Client: What surface of the target does the binder cover?

Consultant: The target is an SMc04008-like domain-containing protein, and the binder, an antibody Fv, covers a largely helical patch and a neighboring loop. All structures and binding effects here come from prediction, not laboratory measurement.

Client: The target sequence is: MTNPIPEQSQTEIEAAAFRRLVQHLREHTEVQNLDLMNLAGFCRNCLSKWYRAEAGERGFELSDPDAREIIYGMPYEEWKSRYQKGPKQDHK

The starting Fv is: VH: EVKLEESGGGLVQPGGSLKLSCAASGFTDDQVIMSWVRQTPDKRLELVAATMEIIDDDYYPDSVKGRFTISRDRAKNTLYLQMSSLKSEDTAMYYCTRLPMGPGKGSGYWGQGTLVTVSA VL: DIVMTQSQKFMSTSVGDRVTVTCKASQNVNRVVAWYQQKPGQSPKGLIYSASNRYSGVPDRFIGSGSGTDFTLTISNVQSGDLAEYFCQQRLEFPYTFGAGTKLELK

I number each chain sequentially, marking heavy and light residues H: and L: and leaving target residues unprefixed. What about D to M at position H:57 with P to R at position H:103?

Consultant: H:D57 in CDR-H2 grazes G86 and P87, while H:P103 in CDR-H3 rests on A40. Predicted affinity is essentially level, so the start remains the running best. Methionine lies along Q84, K85 and G86, but arginine only brushes N38 and L39, and H:D56 loses its backbone hydrogen bond to K80. Gains and losses may cancel.

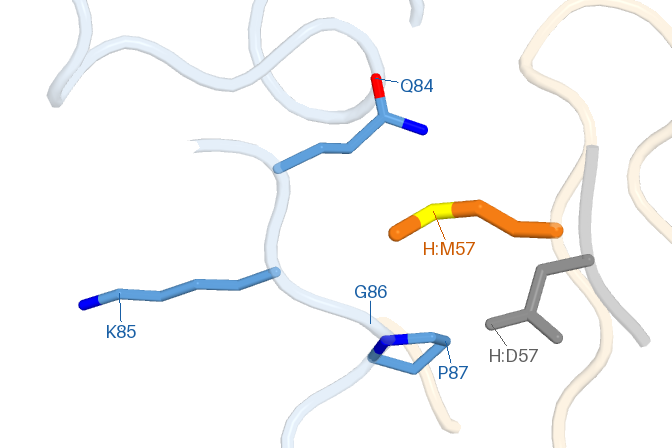
D to M at H:57 beside target residues Q84 to P87, with the old side chain gray, the new orange and the target's residues blue. Each close-up shows one of several predicted models, with close polar atoms joined by dashes; the text follows the consensus of the predictions, so the two can differ.

Client: And F to R at position L:94?

Consultant: This CDR-L3 phenylalanine sits against P87. The candidate is a poorer predicted binder, with no reliable pose. A charged side chain probably replaces ring-against-proline packing badly.

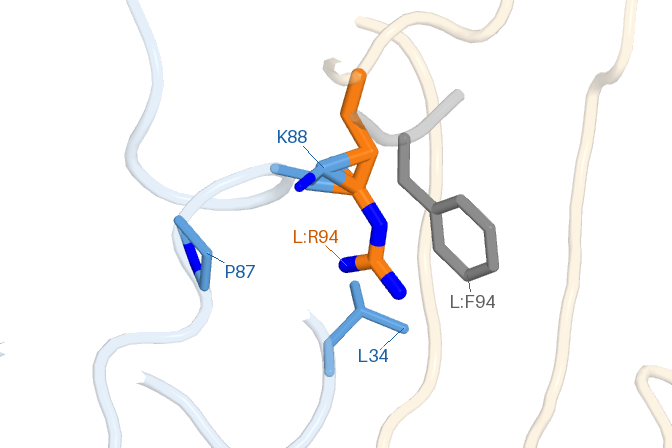
F to R at L:94, with L34, P87 and K88.

Client: What does Q to Y at position H:31 do?

Consultant: H:Q31 in CDR-H1 only skims M37, G41 and C46. Predicted affinity rises, making this the running best. Tyrosine packs against M37 and C46, its broad ring plausibly suiting their nonpolar, sulfur-containing side chains.

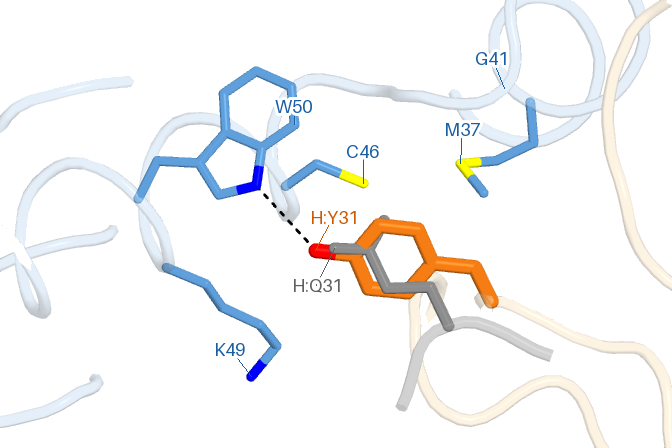
Q to Y at H:31, with M37, C46 and W50.

Client: How about D to Y at position H:56?

Consultant: The aspartate forms a salt bridge and a backbone hydrogen bond with K80, though it lies near the similarly charged E77. The modelled interface deteriorates sharply, and no dependable pose emerges. This design may need the salt bridge.

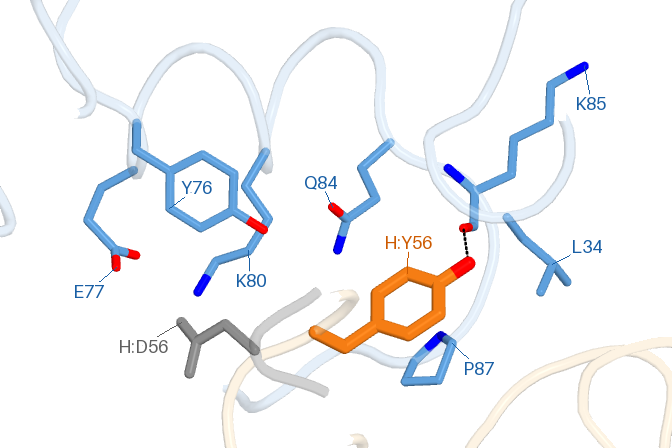
D to Y at H:56, with Y76, E77 and K80.

Client: Take M to S at position H:52 with I to M at position H:54.

Consultant: H:M52 contacts P87. H:I54 nestles against M37, N45, C46 and K49, its backbone bonding to N45. The pair is far inferior by the score and cannot be placed with confidence. Lost nonpolar fit at either position could be responsible.

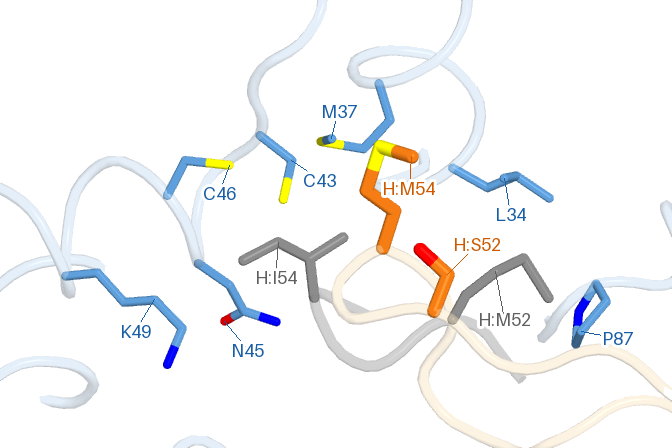
M to S at H:52 and I to M at H:54, laid onto the earlier pose, with M37, C46 and P87.

Client: What about G to D at position H:102?

Consultant: This CDR-H3 glycine hydrogen-bonds to M37, backbone to backbone. Predicted affinity falls steeply, leaving the pose uncertain. Such a close approach probably leaves little room for a side chain.

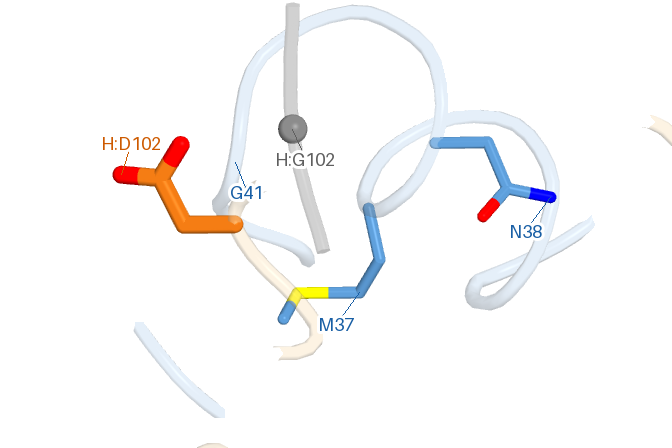
G to D at H:102, with M37, N38 and G41.

Client: And D to E at position H:57?

Consultant: In the running best, H:D57 leans on P87. The modelled interface improves, and the edit is kept. Glutamate packs on G86 and P87 and hydrogen-bonds to Q84, presumably thanks to its extra methylene. Elsewhere, L:Y96 gains a hydrogen bond to N38 and L:F94 loses contact with L34.

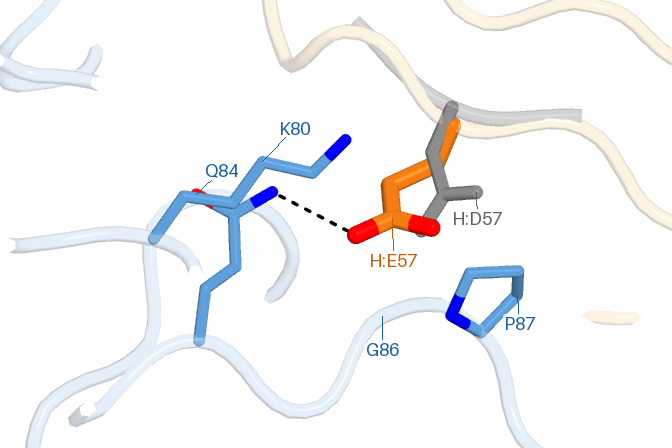
D to E at H:57, with Q84, G86 and P87.

Client: Consider Y to N at position H:59 with L to S at position L:92.

Consultant: H:Y59 spreads across P87, K88 and Q89, whereas L:L92 hardly reaches N38. This is a much poorer predicted binder, without a trustworthy pose. Losing the ring's broad contact is the likelier cause, though the edits are not separated.

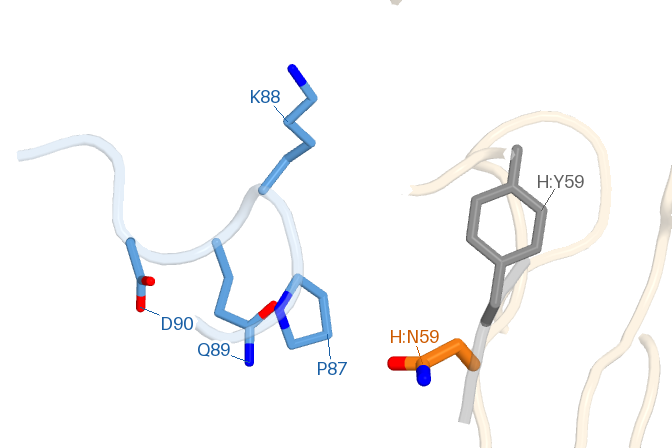
Y to N at H:59, with P87, K88 and Q89.

Client: What about D to Y at position H:56 with E to Q at position L:93?

Consultant: H:D56 still pairs with K80 near E77, and L:E93 grazes K88. The combination is predicted to boost binding and becomes the running best. Tyrosine packs on R68 and Y76, hydrogen-bonds to R68 and keeps the backbone bond to K80, while L:Q93 makes no lasting contact. The same tyrosine fares badly in the earlier candidate, so its effect seems to depend on H:E57, L:Q93 or both.

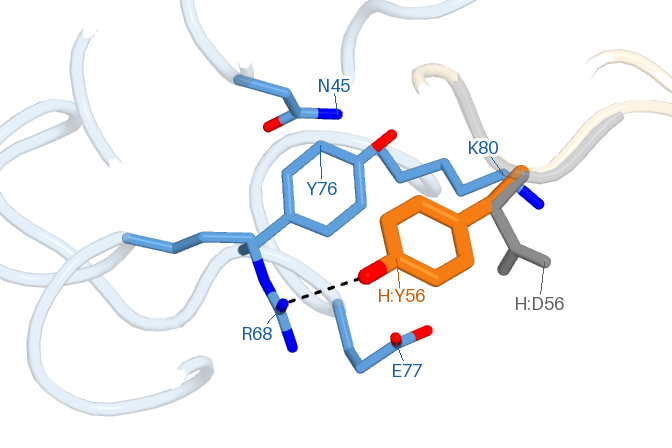
D to Y at H:56, with R68, Y76 and K80.

Client: How do I to G at position H:54 and E to I at position H:57 fare?

Consultant: H:I54 fills the patch around M37 and C46, and H:E57 bonds to Q84. The modelled interface deteriorates badly, with no convincing pose. Glycine offers no side chain to pack and isoleucine none to hydrogen-bond, so either could matter.

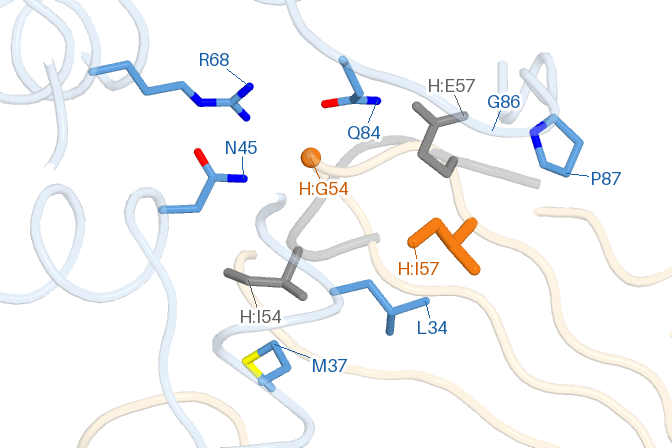
I to G at H:54 and E to I at H:57, with M37, N45 and Q84.

Client: And Y to W at position H:56 with P to I at position H:103?

Consultant: H:Y56 engages R68, Y76 and K80, while H:P103 covers L39 and A40. Predicted affinity falls. Tryptophan packs on R68, Y76, E77 and K80 but lacks both hydrogen bonds, isoleucine reaches only A40, and H:I54 leaves M37. Extra bulk, even with a new H:E57 contact to K80, apparently cannot compensate.

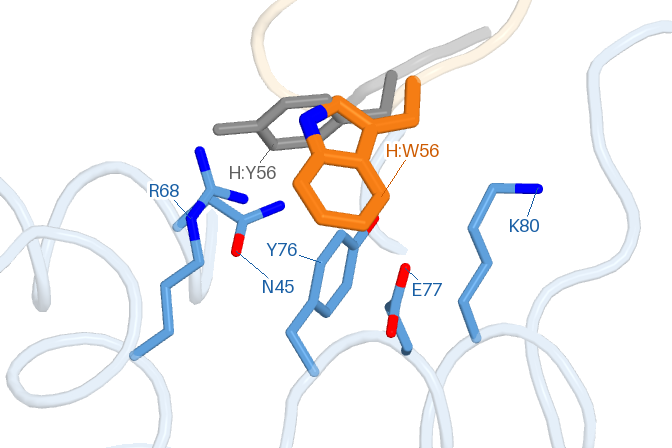
Y to W at H:56, with R68, Y76, E77 and K80.

Client: What of Y to N at position H:31 with E to K at position H:57?

Consultant: H:Y31 now packs on C46 and hydrogen-bonds to W50, while H:E57 holds Q84, G86 and P87. The candidate is far inferior by the score, its pose unresolved. Removing the ring or adding positive charge near a lysine-rich loop could each explain it.

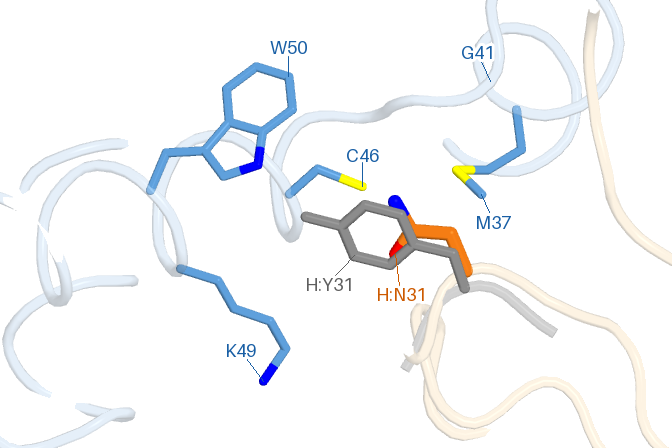
Y to N at H:31, with C46 and W50.

Client: Take I to D at position H:54.

Consultant: The isoleucine contacts M37, N45, C46 and K49. This edit is predicted to diminish binding greatly. The pose shifts: aspartate lands by Y76, Q84 and E77, forming a salt bridge with K80, while H:Y31, H:M52 and H:I55 lose contacts. The original patch probably disfavors a buried charge.

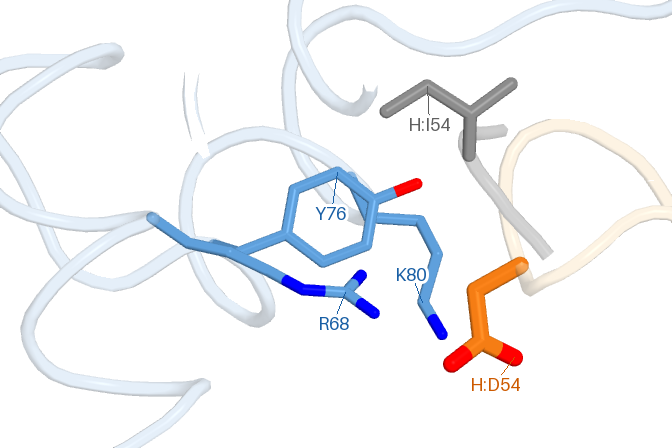
I to D at H:54, with the old binder laid onto the new pose beside R68, Y76 and K80.

Client: How about Y to I at position H:31 with Y to D at position H:56?

Consultant: These tyrosines hydrogen-bond to W50 and R68, respectively. Predicted affinity falls a long way. Isoleucine keeps C46 but misses W50, aspartate regains the K80 salt bridge beside E77, and H:I54 loses C46. The rings and their hydrogen bonds seem valuable, though their shares are unknown.

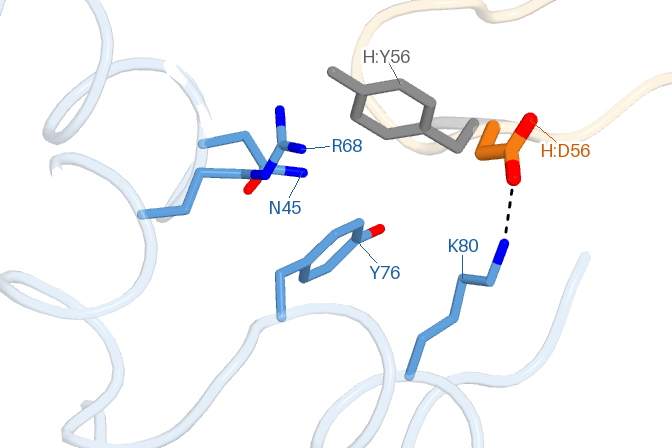
Y to D at H:56, with R68, Y76 and K80.

Client: And E to I at position H:57 alone?

Consultant: The glutamate bonds to Q84 and lies over G86 and P87. The result is a far poorer predicted binder. Isoleucine packs on Q84 and P87 without the hydrogen bond. Since methionine seems tolerated in an earlier pair, isoleucine's branched shape may also hurt.

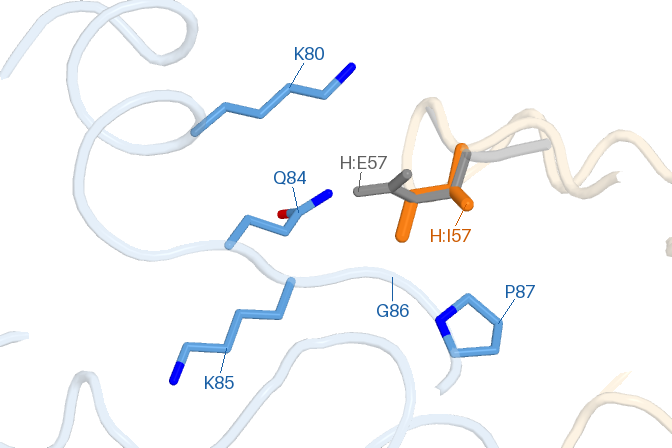
E to I at H:57, with Q84, G86 and P87.

Client: What about K to G at position H:105 with G to D at position H:108?

Consultant: Both lie in CDR-H3, where H:K105 brushes N38 and H:G108 has no stable target contact. The pair is superior by the score and becomes the running best. Neither new residue steadily touches the target. H:Y31 regains M37 and L:Y96 loses its N38 bond, but the contacts do not clearly explain the gain.

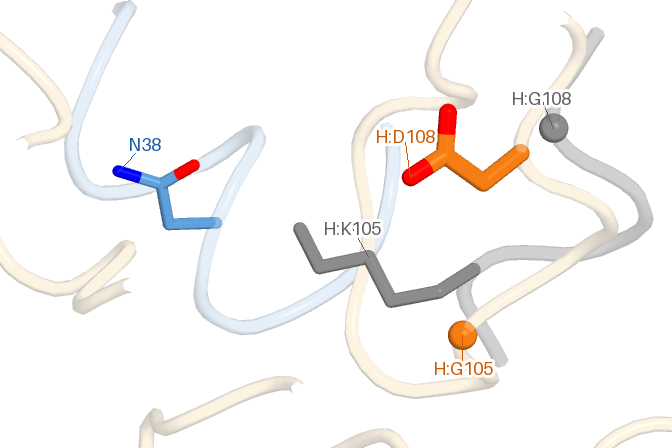
K to G at H:105 and G to D at H:108, with N38.

Client: And N to K at position L:30?

Consultant: This CDR-L1 asparagine has no persistent target contact. Predicted affinity hardly moves, and the running best stands. Lysine also stays clear, which probably explains the indifference.

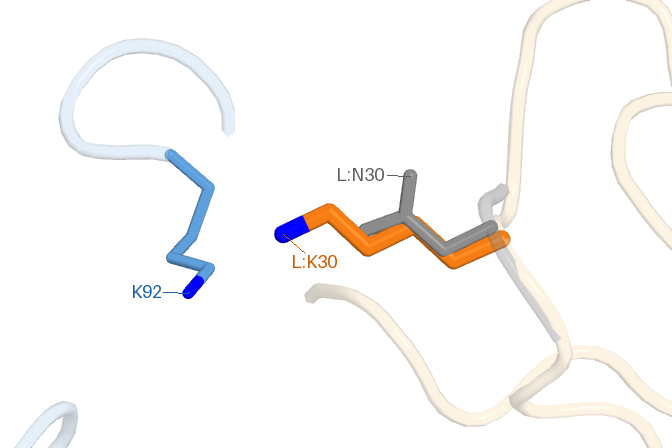
N to K at L:30, with K92.

Client: Which design is best overall?

Consultant: The one carrying H:Y31, H:Y56, H:E57, H:G105, H:D108 and L:Q93. It is a far better predicted binder than the start, with a confidently modelled interface. Its sequence is: VH: EVKLEESGGGLVQPGGSLKLSCAASGFTDDYVIMSWVRQTPDKRLELVAATMEIIYEDYYPDSVKGRFTISRDRAKNTLYLQMSSLKSEDTAMYYCTRLPMGPGGGSDYWGQGTLVTVSA VL: DIVMTQSQKFMSTSVGDRVTVTCKASQNVNRVVAWYQQKPGQSPKGLIYSASNRYSGVPDRFIGSGSGTDFTLTISNVQSGDLAEYFCQQRLQFPYTFGAGTKLELK

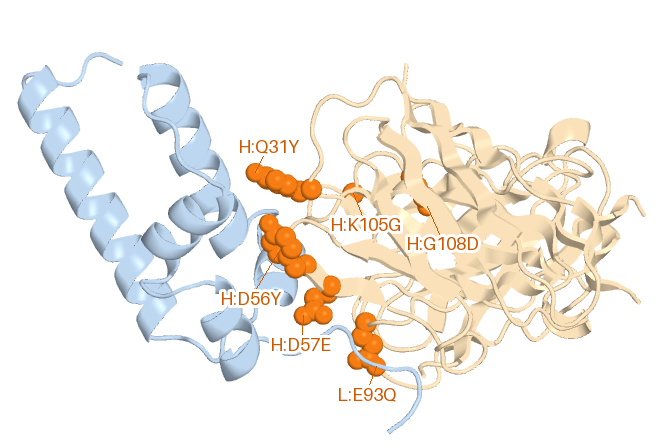
The final complex, with the target pale blue, the binder pale orange and the changed side chains as orange spheres.

Client: So what does this target want?

Consultant: The predictions favor an interface led by CDR-H2. On the helices, that means nonpolar H:I54 against M37 and C46, H:I55 against N33 and L34, tyrosine at H:31 reaching W50, and glycine at H:102 beside M37. Along the loop, it means glutamate at H:57 bonding to Q84, with H:M52, H:Y59 and L:F94 around P87. Tyrosine at H:56 suits R68 and Y76, but is favored only in designs also carrying H:E57 and L:Q93. The predictions argue against aspartate at H:54 or H:102, arginine at L:94 and isoleucine at H:57, and, less certainly, against shrinking the interface tyrosines.